# Side-chain swaps in a minibinder against a GntR C-terminal domain protein

The target is a GntR C-terminal domain-containing protein from an Acidobacteriota bacterium.

Target sequence: MVTPISIPDIVELYEYRRILECFVVDKVAQSASHGQLEELATIVRPEEDPNAKLPDILAASSAFHLRLAELSANQRVENQLALVLCYVRRLDTICTQNVPGWIGHKEILSALRAHQAEAAKLVMARHIDLSRDKMLRLFGA

Starting binder: SEEAVKDILGDFDVLFMLLPEAVKKGNKKASEYLLRTADKFYPELQREIKKVPESELKEEFKRKAARVREQIKRLRAEWERKKREMEAQ

Modelled complex:
């Protein structure tokens, strides 16, 4: 993976991620079956375990976003998100700071279960912005 | 396993993209955090390399780890110089 070196380049990466993942959840909110939504819930269950280790939590997060990308049925978006999410996972491994008012995957899943595409997009965008803010807090922004 | 070694090396690749920028800008918080993170990851890299069976691949991993160590050493020295410059102002 070749990634820009500056902090503004990282901000642009998260903006790109937001555009792609908002498209993804818009599609998934409209099309996902009950079984697919339960699969997504199973994928992120480790995040609710108070004994879960960070690598397991990050693996669950990556798998959740990748599975959403698959379910959007757009191979080009899926391929680009695989690259972006690989880099995001490494940033999350490096920067482990908590963010106040965190919005996680359970909130995204709730909107998807309700088949509310606009709510899913807003919640996903907020989730990604909070993830970006972890990097910004490290650098004093 | 060899996959774990590659994973940690990838984390160092990203760390080495972030750390020089933080040092150049004199960002004390970020520079010191990233150097501490490098110090945390390096023993993990060595532990995972030890698990790899003797092979040409293991020797390549050892060479990459030596380069990682040299980069940490260089960036720490650069940070200490930058810190002195800022304190002298």
């Amino acid at each position: 993976m070749v990634t820009p070196i500056s902090i503004p380049d990282i901000v642009e990466l998260y903006e790109y991620r937001r555009i792609l993942e908002c498209f993804v959840v818009d599609k998934v909110a409209q099309s996902a079956s009950h079984g697919q939504l339960e699969e997504l819930a199973t994928i992120v269950r480790p995040e609710e375990d108070p004994n879960a280790k960070l690598p397991d939590i990050l693996a669950a997060s990556s798998a959740f976003h990748l599975r959403l990308a698959e379910l959007s049925a757009n191979q080009r978006v899926e391929n680009q998100l695989a690259l972006v999410l690989c880099y995001v996972r490494r940033l999350d491994t490096i920067c482990t700071q908590n963010v106040p008012g965190w919005i996680g995957h359970k909130e995204i899943l709730s909107a998807l279960r309700a088949h509310q595409a606009e709510a899913a997009k807003l919640v996903m965008a907020r989730h990604i912005d909070l993830s970006r803010d972890k990097m910004l807090r490290l650098f004093g922004a | 396993s060899e996959e774990a070694v590659k994973d940690i090396l990838g984390d160092f690749d990203v760390l080495f993209m972030l750390l020089p920028e933080a040092v150049k800008k004199g960002n004390k918080k970020a520079s010191e955090y990233l150097l501490r993170t490098a110090d945390k990851f390096y023993p993990e890299l060595q532990r995972e390399i030890k698990k790899v069976p003797e092979s040409e691949l293991k020797e390549e991993f050892k060479r990459k780890a030596a380069r990682v160590r040299e980069q940490i050493k260089r960036l720490r020295a650069e940070w200490e110089r930058k810190k002195r410059e800022m304190e002298a102002q």

All structures and outcomes here are predicted by a model, and none has been measured in an experiment.

## Round 1: E21→Y

With E21→Y in the binder's first helix, the design ranks better than the start. The glutamate only grazes target I5, whereas the tyrosine packs against target I5, S6, I7 and F139. A broad aromatic ring probably suits this largely nonpolar patch better than a charged carboxylate does. Elsewhere, binder L18 gains contact with target I94, and binder D11 loses its packing against target T93. The Y21 design becomes the current lead.

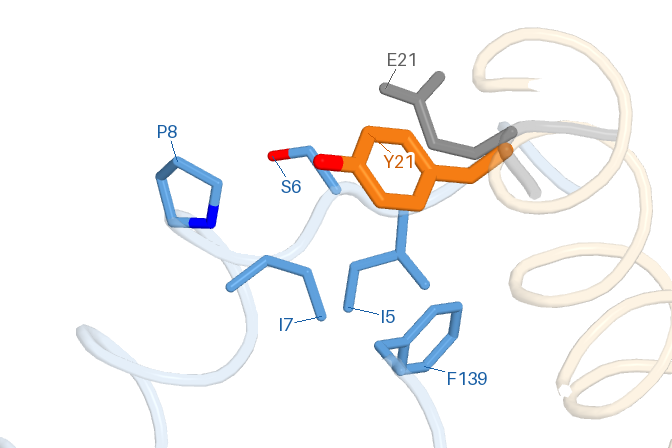
E21→Y beside target I5, S6, I7, P8 and F139, with the old side chain in gray, the new one in orange and target residues in blue. Only one of the repeated predictions is pictured each time, with dashes for its possible hydrogen bonds; the description keeps to bonds found in a majority of the models.

## Round 2: R67→E

R67→E ranks lower than the current lead. The position lies in the binder's third helix, and neither residue makes steady contact with the target, so the contacts do not explain the drop. Reversing the charge might affect the binder's own fold or its longer-range electrostatics. R67 stays.

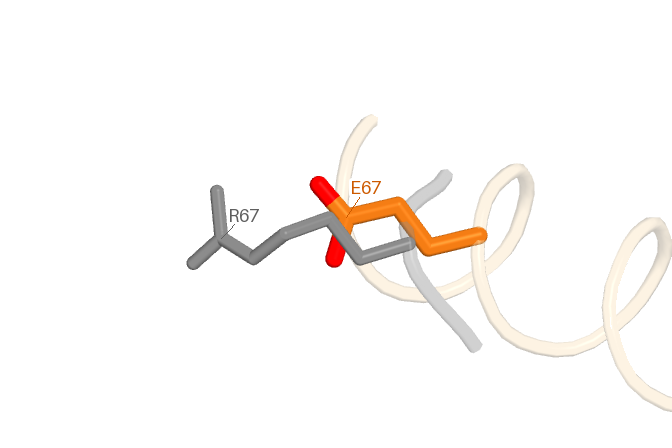
R67→E, with no target residue near enough to be drawn.

## Round 3: A30→P

Predicted affinity is lower after A30→P, in the binder's second helix. Proline packs against target L138 and F139 just as alanine does, but nearby binder N27 loses its hydrogen bond to the backbone of target F139. Proline constrains the backbone and adds a ring, either of which could nudge the adjoining loop out of position. The swap is dropped.

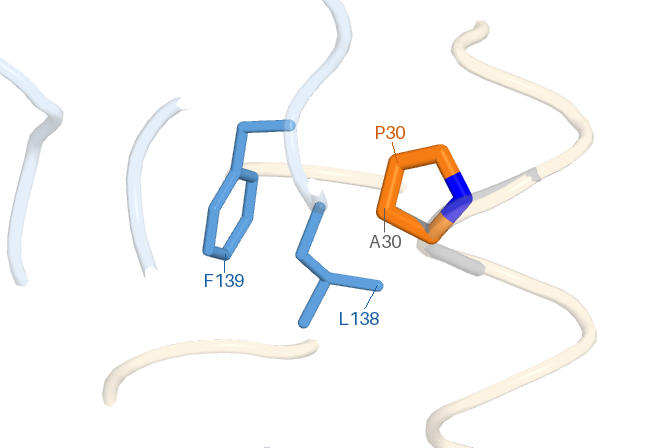
A30→P next to target L138 and F139.

## Round 4: A30→M

A30→M ranks far worse than the current lead. Methionine still touches target L138 and F139, but its neighbors shift. Binder K29 loses its hydrogen bond to the backbone of target R137, and binder Y33 trades packing on target L138 for C95. The likely cause is crowding: where helices sit close together, a long side chain can push them apart even when its nonpolar chemistry suits the surface. A30 remains.

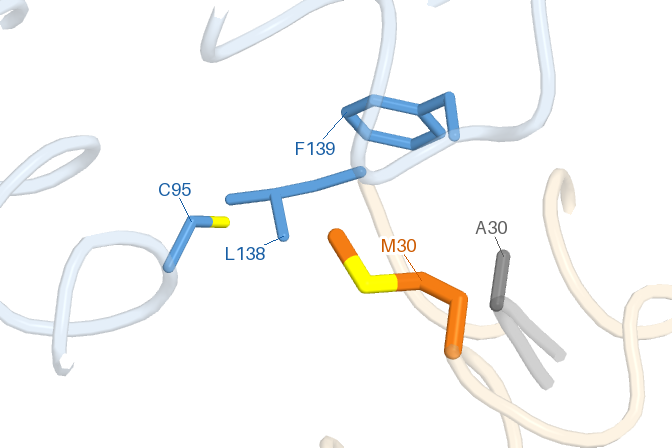
A30→M with target C95, L138 and F139.

## Round 5: F16→N

The design ranks worse with F16→N in the first helix. Phenylalanine barely reaches target V2, and asparagine has no steady target contact. Binder V14 and L18 both lose their packing against target L91, while binder Y33 picks up target C95. This suggests that F16 acts indirectly, perhaps by supporting the helix that presents V14 and L18. The current lead is unchanged.

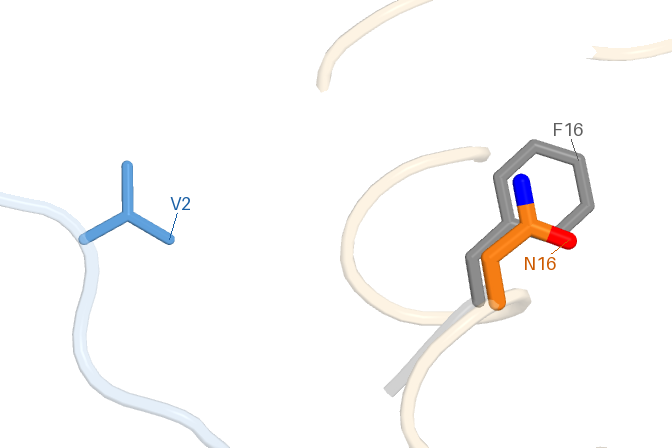
F16→N near target V2.

## Round 6: N27→Y

N27→Y, in the loop between the binder's first two helices, leaves the ranking about the same. Asparagine hydrogen-bonds to the backbone of target F139, while tyrosine gives up that bond and packs against target I7 and F139. The new nonpolar contact appears to repay the lost polar one, with nothing to spare. The current lead keeps N27.

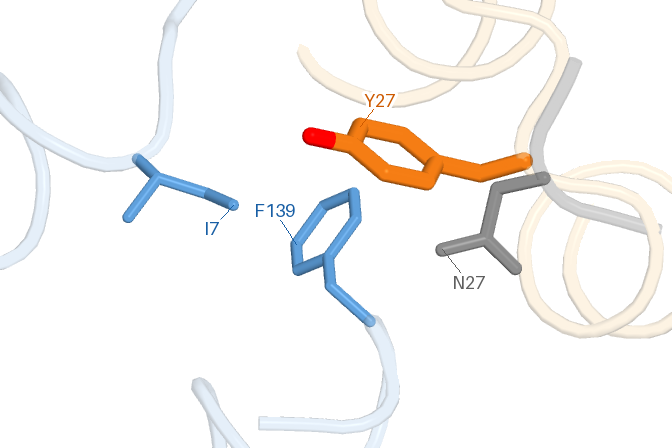
N27→Y beside target I7 and F139.

## Round 7: D7→W

For D7→W, in the first helix, predicted affinity is lower. Aspartate forms a salt bridge with target R90 as well as a backbone hydrogen bond to it. Tryptophan preserves the backbone bond and packs against target R89 and R90, but it cannot pair with their positive charge. Beside these arginines, an acidic side chain seems to be worth more than extra aromatic surface. D7 is retained.

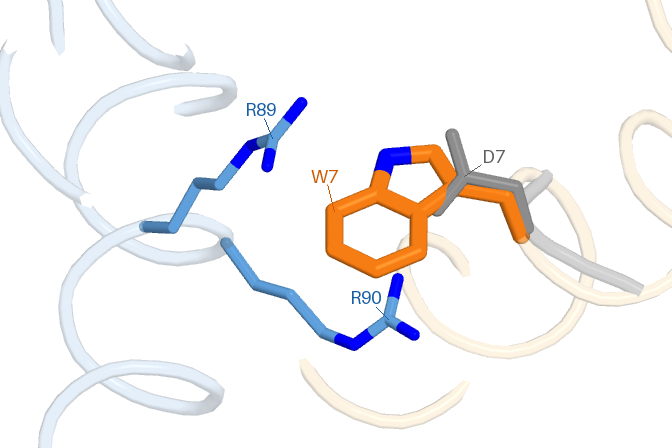
D7→W alongside target R89 and R90.

## Round 8: Y33→P

Y33→P ranks below the current lead. From the second helix, tyrosine hydrogen-bonds to the backbone of target I94 and T96, makes a further hydrogen bond with T96, and packs against target L138. Proline loses all of this and touches target N98 instead.

The surrounding interface rearranges too. Binder T37 packs against target Q97 and hydrogen-bonds to N98, and binder K40 hydrogen-bonds to target Q97. Meanwhile, binder K29 loses its bond to target R137, and binder F41 leaves target I94. The new contacts apparently cannot replace the old, and proline may also distort the helix. Y33 stays.

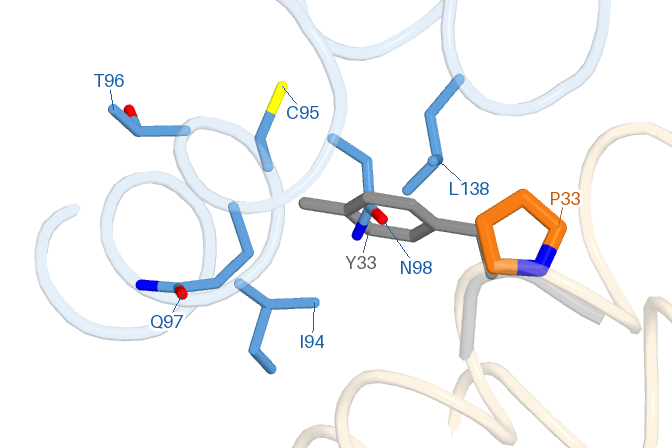
Y33→P among target I94, C95, T96, Q97, N98 and L138.

## Round 9: K29→R

Predicted affinity is essentially unchanged by K29→R, early in the second helix. Both residues hydrogen-bond to the backbone of target R137. Each is long, flexible and positively charged, so either can plausibly reach the same backbone carbonyl. Arginine adds no new contact, and the current lead keeps its lysine.

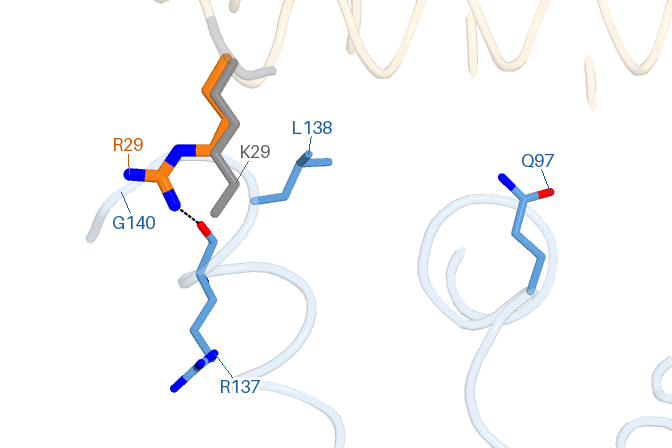
K29→R near target Q97, R137, L138 and G140.

## Round 10: L18→F

With L18→F, the design ranks far lower. Leucine projects from the first helix into a hydrophobic pocket formed by target I5, L91, I94, M135 and F139. Phenylalanine keeps I5, L91 and F139 and reaches target I10, but loses I94 and M135. Binder Y21 also comes away from target I5, S6 and I7. Both side chains are nonpolar, so shape is the likely problem: the larger, rigid ring seems to sit differently and dislodge the neighboring tyrosine. The swap is rejected.

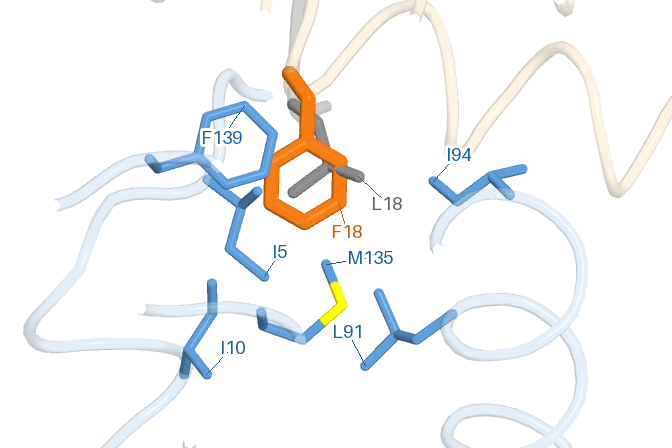
L18→F amid target I5, I10, L91, I94, M135 and F139.

## Round 11: Y21→H

Y21→H ranks worse than the current lead. Histidine touches only target S6, giving up the tyrosine's packing against target I5, I7 and F139. Its ring is aromatic but smaller and more polar, and it probably cannot span the hydrophobic residues on both ends of the target chain. Y21 is kept.

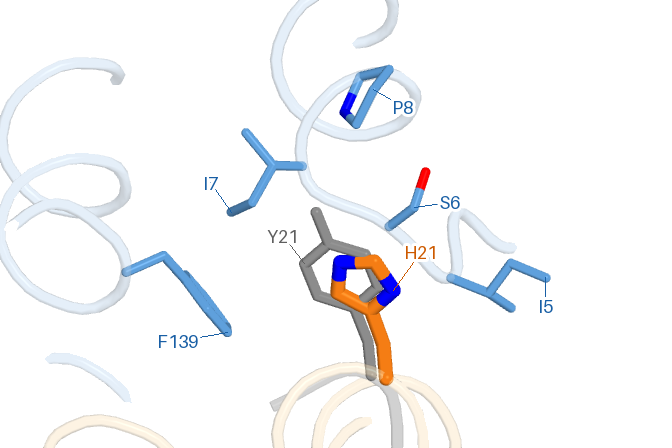
Y21→H beside target I5, S6, I7, P8 and F139.

## Round 12: Y21→L

Y21→L also lowers predicted affinity. Like histidine, leucine retains only target S6. In addition, binder V14 loses target L91, binder P20 loses target P4, and the backbone hydrogen bond between binder M17 and target I5 disappears. Neither a smaller ring nor an aliphatic side chain matches tyrosine, which suggests that this site needs reach and a broad face as well as nonpolar character. Tyrosine stays in the current lead.

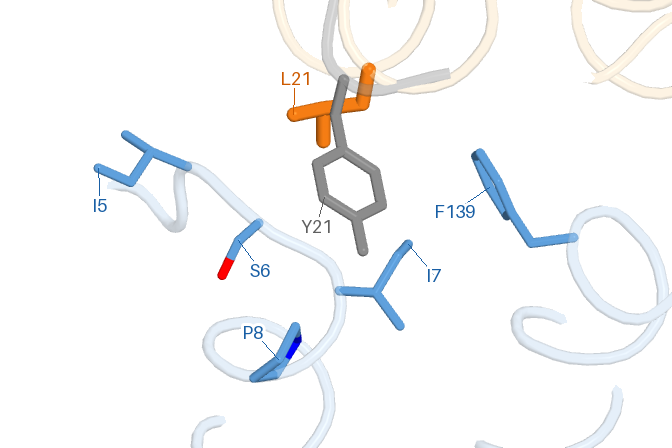
Y21→L beside target I5, S6, I7, P8 and F139.

## Round 13: A30→H

A30→H ranks far worse. Alanine nestles against target L138 and F139, but with histidine the model cannot place the binder with confidence, so no new contacts can be described reliably. Proline, methionine and histidine differ in chemistry, yet all are larger than alanine and all rank lower. Lack of room is the simplest inference, and A30 is retained.

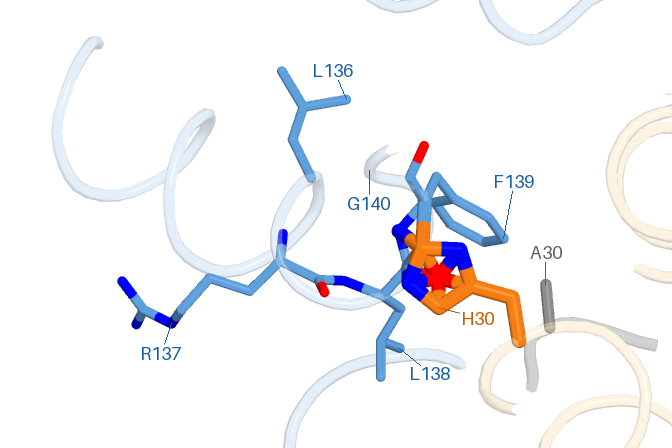
A30→H near target L136, R137, L138, F139 and G140.

## Round 14: D13→E

The ranking hardly moves with D13→E in the first helix. Aspartate and glutamate both only brush target V2. The swap keeps the negative charge and lengthens the side chain by one methylene group, which appears to matter little at the edge of the interface. D13 stays.

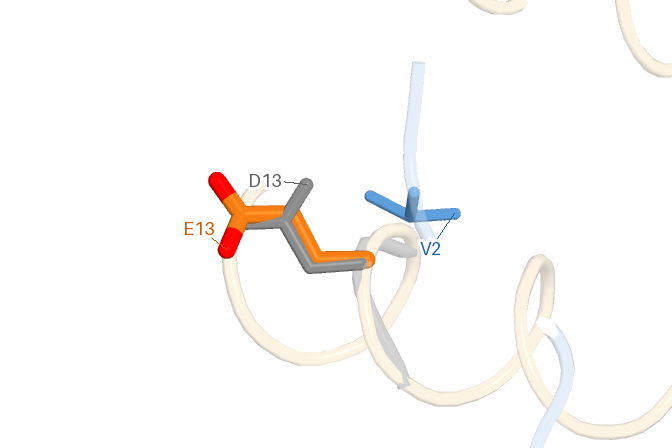
D13→E near target V2.

## Round 15: F16→H

Predicted affinity falls with F16→H. The faint contact with target V2 goes, and again other positions are affected. Binder V14 loses target L91, and binder M17 loses both its packing against target Y87 and its backbone hydrogen bond with target I5. Asparagine and histidine are both smaller and more polar than phenylalanine, so a large nonpolar residue here may help seat the first helix. F16 remains.

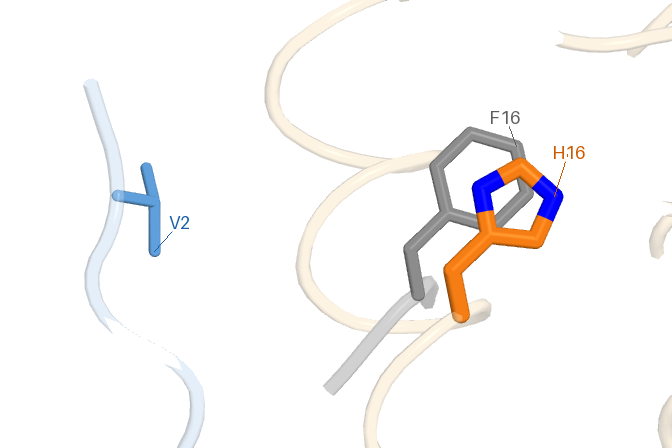
F16→H near target V2.

## Round 16: M17→Q

M17→Q, in the first helix, ranks higher than the current lead. Methionine packs against target V2, P4, I5 and Y87, and its backbone hydrogen-bonds with that of I5. Glutamine loses P4, keeps the rest and adds a hydrogen bond to target Y87. Binder D11 also regains its packing against target T93. Glutamine is similar to methionine in length, so it probably fills much the same space while offering a polar partner to the target's tyrosine. The design carrying Q17 and Y21 becomes the current lead.

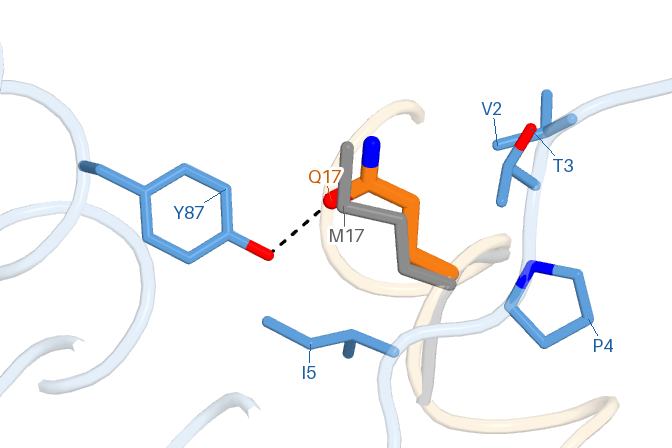
M17→Q with target V2, T3, P4, I5 and Y87.

## Round 17: P20→A

P20→A ranks about level with the new current lead. Proline, in the first helix, packs against target P4, and alanine touches both P4 and V2. Binder L15 gains target I94, binder F16 gains target V2, and binder Y21 gains target P4. Against that, binder D11 loses target T93, and binder Q17 stops packing against target V2 and Y87. The gains and losses seem to cancel, and P20 is kept.

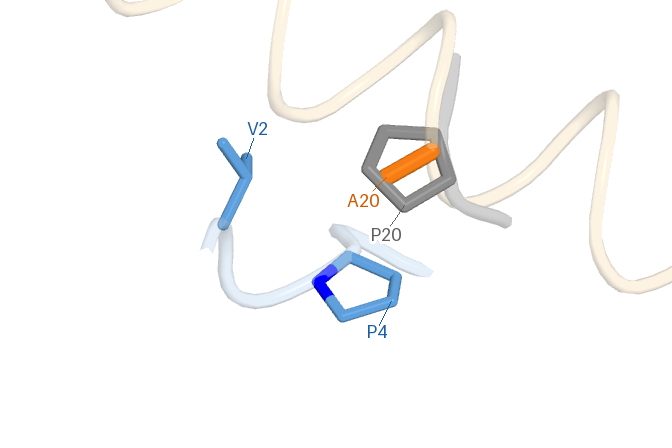
P20→A beside target V2 and P4.

## Round 18: Q17→T

With Q17→T, the design ranks worse. Threonine packs only against target I5, losing the contacts with target V2 and Y87, including the hydrogen bond to Y87, and the backbone bond with I5. Binder L18 loses target I5 and M135, and binder D11 loses target T93, although binder L15 gains target I94. Threonine is polar but short and branched near the backbone, so it likely lacks the reach that methionine and glutamine share. Q17 stays.

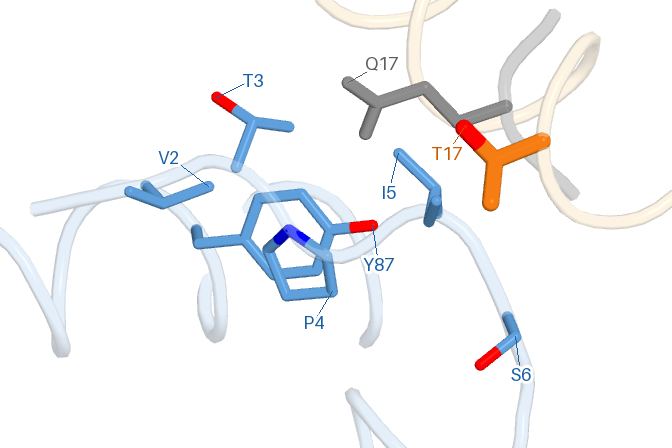
Q17→T with target V2, T3, P4, I5, S6 and Y87.

## The final design

The best design is the one from round 16, carrying M17→Q/E21→Y. It ranks better than the start, and its interface is predicted with confidence.

Final binder: SEEAVKDILGDFDVLFQLLPYAVKKGNKKASEYLLRTADKFYPELQREIKKVPESELKEEFKRKAARVREQIKRLRAEWERKKREMEAQ

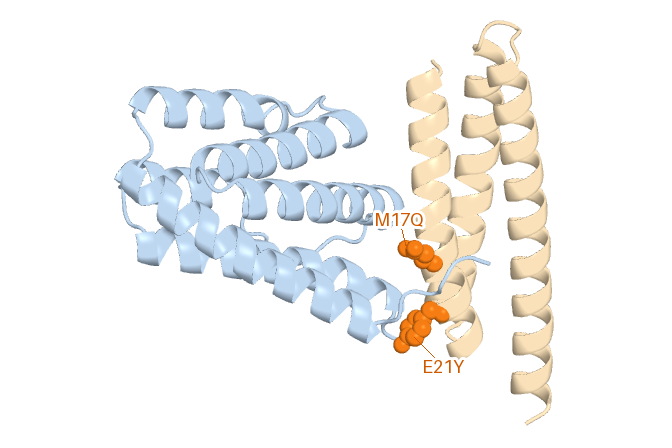
The whole final complex, with the target in pale blue, the binder in pale orange and the side chains that differ from the start as orange spheres.

## What this target wants from a binder

The predictions favor a first helix that lays closely fitting side chains across the target's hydrophobic surface. Binder V14 packs against target Y87, R90, L91 and I94, and binder L18 fills the pocket between target I5, L91, I94, M135 and F139. Position 21 does best with tyrosine, whose ring spans target I5, S6, I7 and F139. Position 17 favors a long side chain with a polar tip, with glutamine hydrogen-bonding to target Y87. Near target R90, the predictions favor keeping the acidic binder residues D7 and D11, with D11 supplying the salt bridge in the final model.

In the second helix, the preference is for small alanine at position 30, against target L138 and F139, and for tyrosine at 33, bonding to target I94 and T96. Binder L34 and F41 add nonpolar packing, though neither is varied here. Binder positions 13, 20, 27 and 29 each tolerate the one alternative tried.

The predictions argue most strongly against extra bulk at binder positions 18 and 30. They also disfavor proline at 30 or 33, shorter side chains at 17 or 21, polar replacements for F16 and charge reversal at R67. The last two show that a residue with little or no target contact can still influence predicted affinity.